A phenylalanine on a loop is the landmark of this site on the microcin J25-processing protein McjB C-terminal domain-containing protein. The rest of the surface comes from helices, strands and other loop residues, and the binder is a nanobody.

Target sequence: MAGPAPLLTGARLTFRERCAARAAVAVARVLTALPPHRLCRLLERIRRGARSATAPEALRARHAVVTVSPHCAGDGCLPRSLATALLCRARGHWPQWCTGVRTAPFRTHAWVAVDGRPVGEPSDTAFYHRVLSVP

Starting nanobody: QLQLVESGGGLVQPGGSLRLSCEASGFIIEYLPMYWYRQAPGKQRELVAFITSDGDAHYADSVKGRFTISRDNAKNTVYLQMNSLRPEDTAIYYCVTNNVLDPSAPLYWGKGTPVTVSS

Predicted structure:
Amino acid sequence: MAGPAPLLTGARLTFRERCAARAAVAVARVLTALPPHRLCRLLERIRRGARSATAPEALRARHAVVTVSPHCAGDGCLPRSLATALLCRARGHWPQWCTGVRTAPFRTHAWVAVDGRPVGEPSDTAFYHRVLSVP
Amino acid sequence: QLQLVESGGGLVQPGGSLRLSCEASGFIIEYLPMYWYRQAPGKQRELVAFITSDGDAHYADSVKGRFTISRDNAKNTVYLQMNSLRPEDTAIYYCVTNNVLDPSAPLYWGKGTPVTVSS
Repeated sequence: MAGPAPLLTGARLTFRERCAARAAVAVARVLTALPPHRLCRLLERIRRGARSATAPEALRARHAVVTVSPHCAGDGCLPRSLATALLCRARGHWPQWCTGVRTAPFRTHAWVAVDGRPVGEPSDTAFYHRVLSVP
Repeated sequence: QLQLVESGGGLVQPGGSLRLSCEASGFIIEYLPMYWYRQAPGKQRELVAFITSDGDAHYADSVKGRFTISRDNAKNTVYLQMNSLRPEDTAIYYCVTNNVLDPSAPLYWGKGTPVTVSS
């Protein structure tokens, strides 16, 4: 009778959630090979028909992605952001997928946002200027 | 073959204007940030302005109100309109871009176009 544990109250994932997150990560890794214009066009098609994610929904997806993938938990901001958006899409919603640059020092970053606010990101994400997005 | 080709530089008197152009070939700028950097003799390269793929423009404090960056995606070209020029603006100006999806890729630099502001 017990359903899966509430995702928002802990770090634990159900088996289904782990499998879905791993699938999203696998797809995201393939998508990282695309040039920017093709990736954006593809993400716009994938998003078609989805409602906007809420911040808790996007954070839950992000948590699942970083839980199943050490690369996404660490340096892999692009596959993390893509996998987070894809997992949200599989659940029927879409966060804003974003990339950006900072210029001192020069760096790039990728994240997801809700209502213009990055979800689950360190505070220095505010130093990045958004370059690509699929809202 | 990927290229960024700057043009429009030259000699101009203080208070004058120049318009720099940068045409990209071998790739499409529509989804890329575009930057103008400059390097004066004996100084490090410094960022002058950049424009996101959405058209949001950002400027160094030293050029705000005098310079305007713009892009024309149909011509695969980025511009820098430079007004009220000062001797301090004398530099080689470089058009620059990067693939924001590949953090390991270096910035890609054009050849540069020289600008001299003097009496």

All structures and binding changes here are computed, with nothing measured at the bench. Numbering runs sequentially along each chain and follows no antibody scheme.

At the start, the binder's Tyr31 lies against target Pro36, His37, Cys40 and Leu132, while its Leu101 sits among target Pro36, Leu39, Leu78, Trp97 and Leu132. CDR2 meets the target strand from His129 to Val131. The landmark, target Phe106, is met by the binder's Tyr35, Asn98 and Leu107. Each variant carries one edit to the working design, the best nanobody so far.

The binder with p.Leu32Val is predicted to be a stronger hit than the start. In CDR1, leucine grazes target Pro36, whereas valine grazes target Val131, and the binder's Ile28 and Ser53 gain packing against target His37 and Val131, respectively. The benefit probably lies in how the neighbouring residues settle. This becomes the working design.

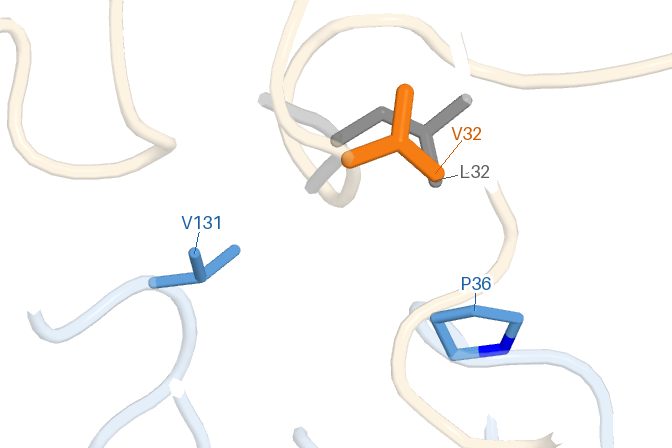
The p.Leu32Val edit beside target Pro36 and Val131, with the old side chain gray, the new one orange and target residues blue. Here and below, any dashes link polar atoms that lie close in one sampled model; only those that persist from model to model count as bonds in the text.

The edit p.Ile28Val is expected to lower affinity. Isoleucine in CDR1 rests against target His37, which valine, a carbon shorter, scarcely reaches, and binder Leu101 loses its contact with target Leu132. The extra reach seems useful, so Ile28 stays.

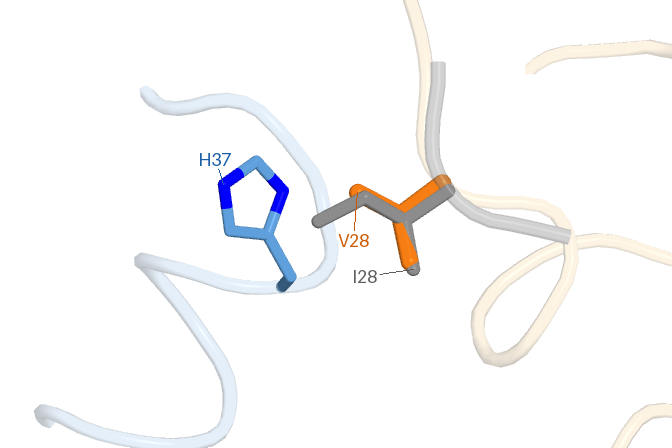
The p.Ile28Val edit beside target His37.

When p.Asn98His is introduced, predicted binding is essentially unchanged. Both side chains lie against target Phe106 from CDR3, and the imidazole apparently offers nothing beyond the amide. The working design keeps Asn98.

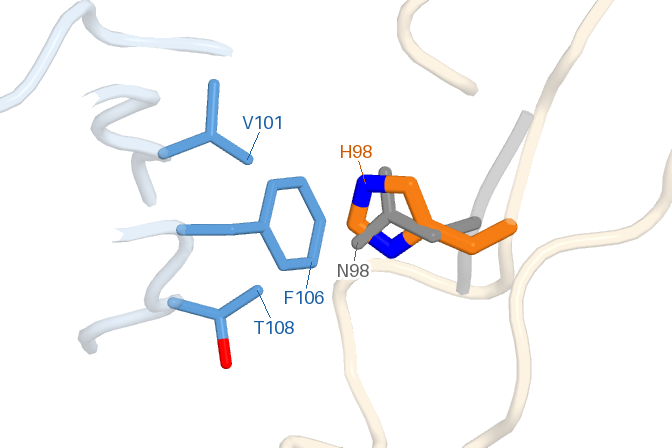
The p.Asn98His edit with target Val101, Phe106 and Thr108.

For p.Val32Arg, the bottom line is that modelled binding is unaffected. Arginine brushes target Val131 just as valine does, which suggests that a long, flexible side chain can find room here without contributing much. Val32 remains.

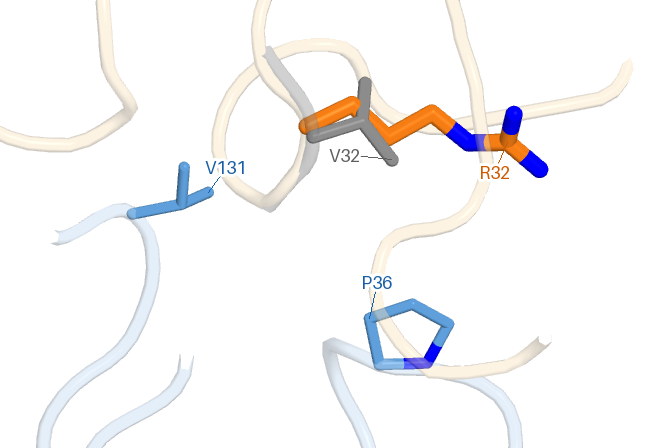
The p.Val32Arg edit with target Pro36 and Val131.

The computed effect of p.Ala57Gly is neutral for binding. Neither residue at this CDR2 position makes steady contact with the target. Nearby, binder Thr52 gains a hydrogen bond to the backbone of target Arg130, while binder Asp54 loses its salt bridge to that arginine. These changes may cancel, and the edit is not kept.

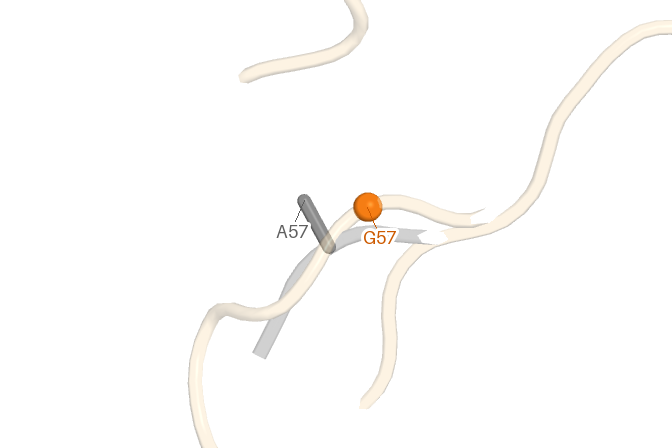
The p.Ala57Gly edit, with no target residue close enough to be drawn.

The p.Tyr31Asn form is predicted to grip the target far less tightly. Asparagine still meets target Pro36, His37 and Leu132 but no longer reaches Cys40. A small polar amide is probably a poor substitute for a broad ring spanning this largely nonpolar surface between helix and strand. Tyr31 stays.

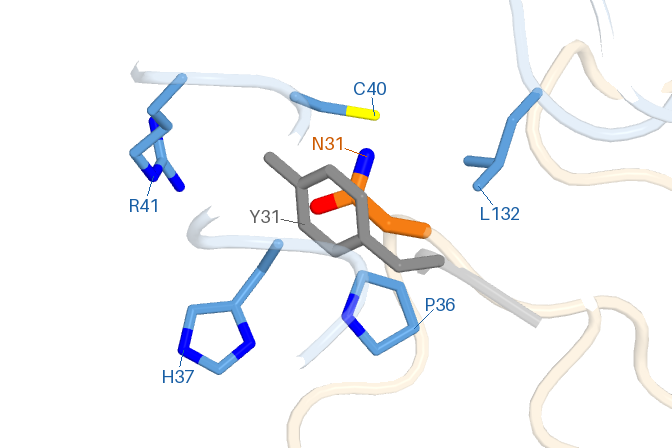
The p.Tyr31Asn edit with target Pro36, His37, Cys40, Arg41 and Leu132.

The variant with p.Ser53Leu is modelled as a much weaker hit than the working design. Serine in CDR2 sits against target Val131 and hydrogen bonds to its backbone. Leucine gives up that bond and contacts both target Val131 and Leu132. Its bulk may keep the loop from seating well against the strand, and the edit is dropped.

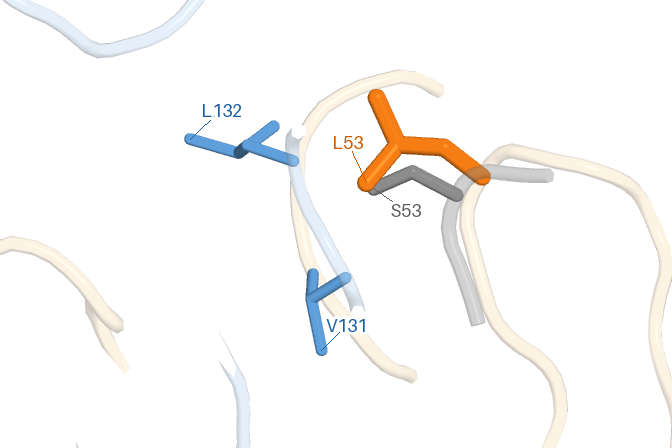
The p.Ser53Leu edit beside target Val131 and Leu132.

The edit p.Asn99Phe is expected to lower affinity sharply. Asparagine in CDR3 only skims target Pro36, and phenylalanine finds no steady partner, although binder Val100 picks up target Thr108. These modest contact changes do not explain so large a loss. Asn99 is retained.

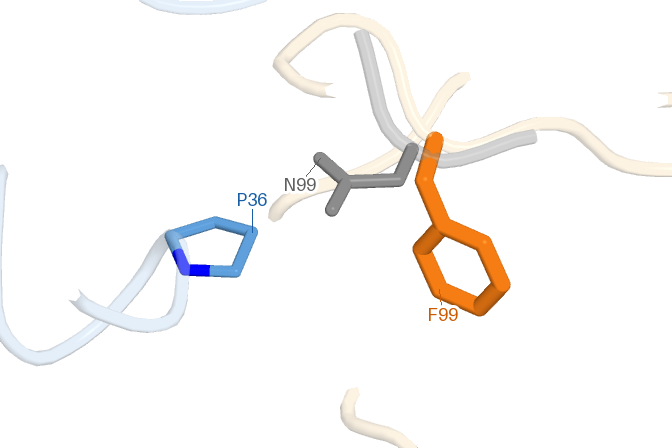
The p.Asn99Phe edit beside target Pro36.

When p.Ser53Asp goes into the working design, predicted binding is weakened. Aspartate stays against target Val131 but loses the backbone hydrogen bond. A carboxylate is larger than a hydroxyl and costly to strip of water, which may suit this nonpolar neighbour poorly. The variant is set aside.

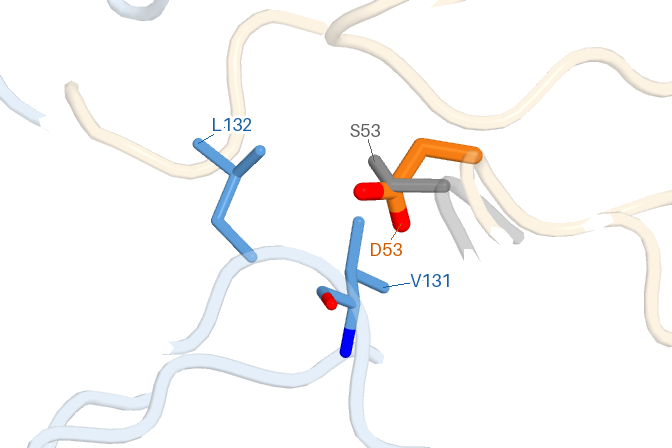
The p.Ser53Asp edit beside target Val131 and Leu132.

With p.Leu107Arg, the upshot is improved binding in the model. Both residues lean on target Phe106 from CDR3, so the contacts alone do not explain the gain. Arginine can offer an aromatic ring a cation–π interaction as well as aliphatic packing, which is one plausible reason. Arg107 joins Val32 in the working design.

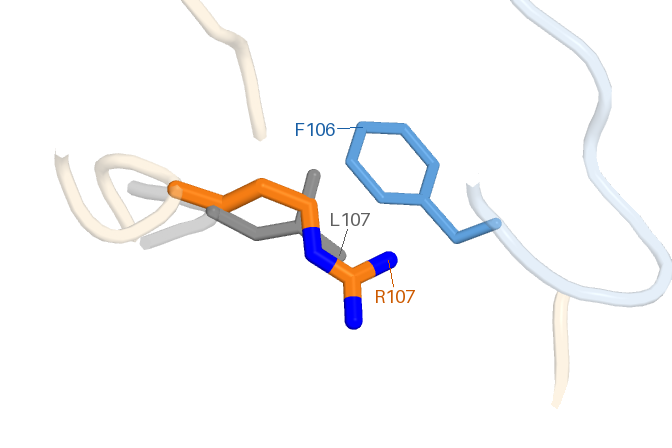
The p.Leu107Arg edit beside target Phe106.

The predicted effect of p.Asn98Leu is strongly unfavorable for binding. Leucine contacts target Phe106 just as asparagine does. Since histidine is tolerated here, the position may need a flat, polar group, though the contacts do not show why. Asn98 stays.

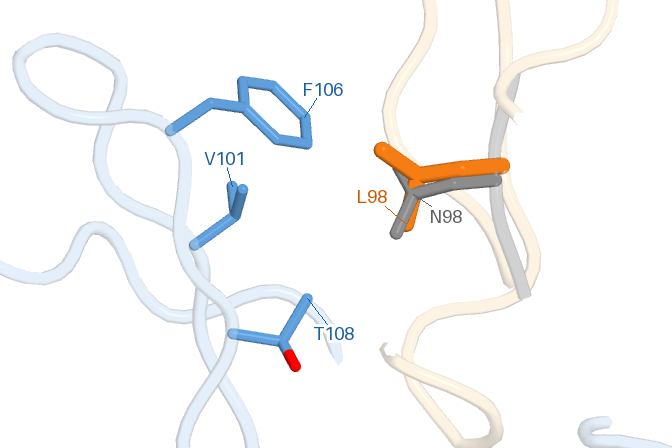
The p.Asn98Leu edit with target Val101, Phe106 and Thr108.

The p.Ser53Gly form is expected to grip the target more tightly. Glycine loses serine's hydrogen bond to target Val131 and only brushes that residue and Arg130, while binder Pro33 gains contact with target Val101. The bond is therefore dispensable, and with leucine and aspartate both faring worse, small size looks like the real preference. Gly53 is carried forward.

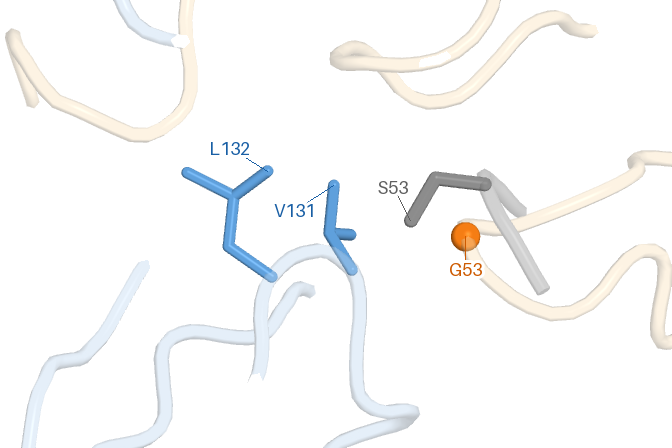
The p.Ser53Gly edit beside target Val131 and Leu132.

The binder with p.Arg107Val is a weaker predicted hit than the working design. Valine still touches target Phe106, but its surroundings rearrange: binder Tyr35 and Tyr37 gain contact with that ring, Tyr35 also meets target Thr103, and binder Asn98 loses the ring. The added packing apparently cannot replace what arginine supplies, so Arg107 remains.

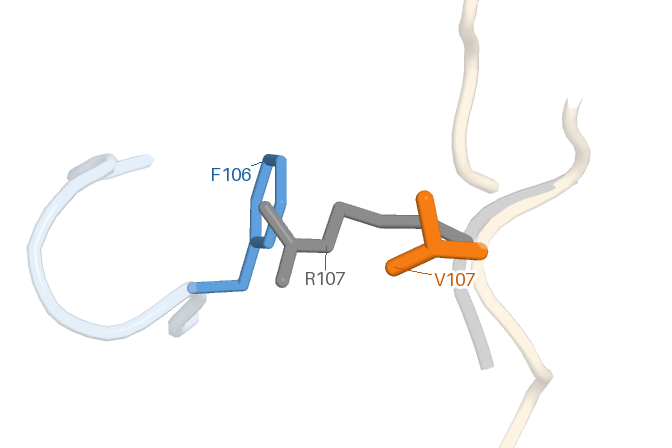
The p.Arg107Val edit beside target Phe106.

The reversion p.Val32Leu is expected to lower affinity greatly. Leucine trades a light touch on target Val131 for packing against target Pro36. Binder Glu30 gains a salt bridge to target Arg41, binder Tyr35 meets target Phe106, and binder Gly53 forms a backbone hydrogen bond with target Val131. Against that, the binder loses Pro33's contact with target Val101, Thr52's hydrogen bond to target Arg130 and Leu101's contact with target Leu132. Because arginine is tolerated here, I suspect that leucine's particular shape, more than its size, shifts how the binder sits. Val32 stays.

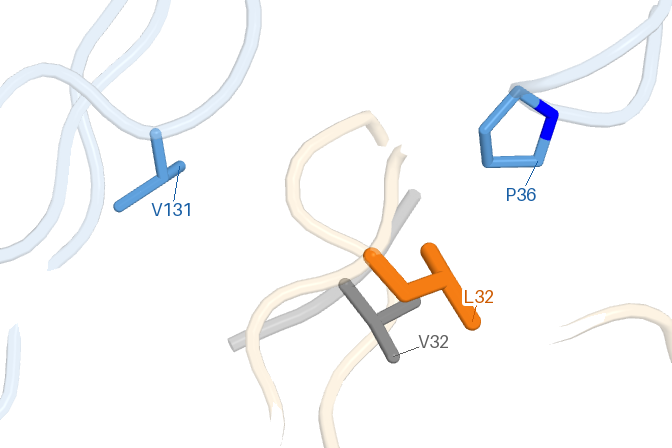
The p.Val32Leu edit with target Pro36 and Val131.

When p.Val100Ile is introduced, computed binding is left about the same. This CDR3 residue keeps target Val131 and Leu132 and exchanges target Thr99 for Gly100 and Thr108, while binder Leu101 loses target Leu132. The extra carbon seems only to redistribute the packing, and the edit is not adopted.

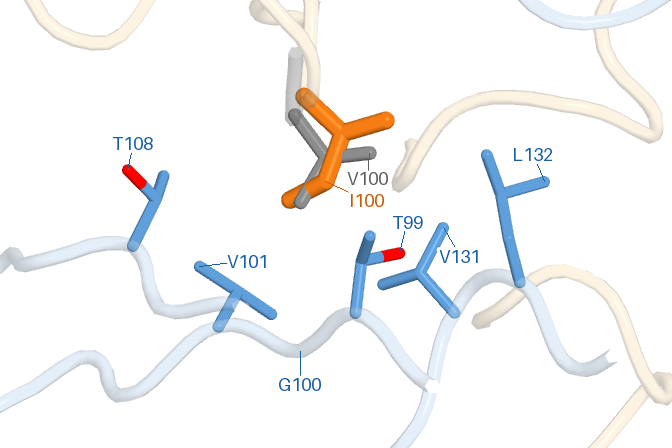
The p.Val100Ile edit with target Thr99, Gly100, Val101, Thr108, Val131 and Leu132.

The best design overall is p.Leu32Val + p.Ser53Gly + p.Leu107Arg. It is predicted to bind far better than the start, and its interface is modelled with confidence.

Final nanobody: QLQLVESGGGLVQPGGSLRLSCEASGFIIEYVPMYWYRQAPGKQRELVAFITGDGDAHYADSVKGRFTISRDNAKNTVYLQMNSLRPEDTAIYYCVTNNVLDPSAPRYWGKGTPVTVSS

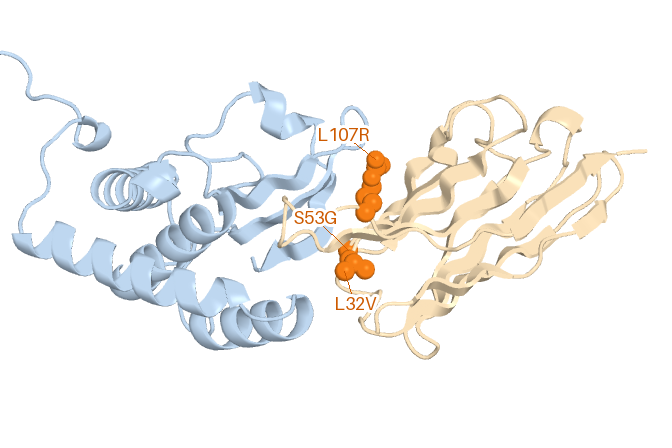
The whole final complex, with the target pale blue, the binder pale orange and the side chains that differ from the start as orange spheres.

For this target, the predictions favor a binder that covers the nonpolar surface around target Pro36 and Leu132. Binder Tyr31 supplies a broad ring there, alongside the aliphatic Val100 and Leu101, with isoleucine acceptable at 100 and position 101 untested. In CDR1, Ile28 has the reach for target His37, and valine is preferred to leucine at 32. Along the target strand, the models favor glycine at binder position 53, flanked by Thr52 and Asp54 engaging target Arg130, with binder Phe50 and His58 against target His129. At target Phe106, they favor arginine at binder position 107 and a polar residue, asparagine or histidine, at 98.

In the binder, the predictions argue against shrinking Tyr31 or Ile28, adding bulk or negative charge at 53, placing purely aliphatic side chains at 98 or 107, and replacing Asn99 with phenylalanine. Extra contacts alone are a poor guide here, and how the loops seat together appears to matter more.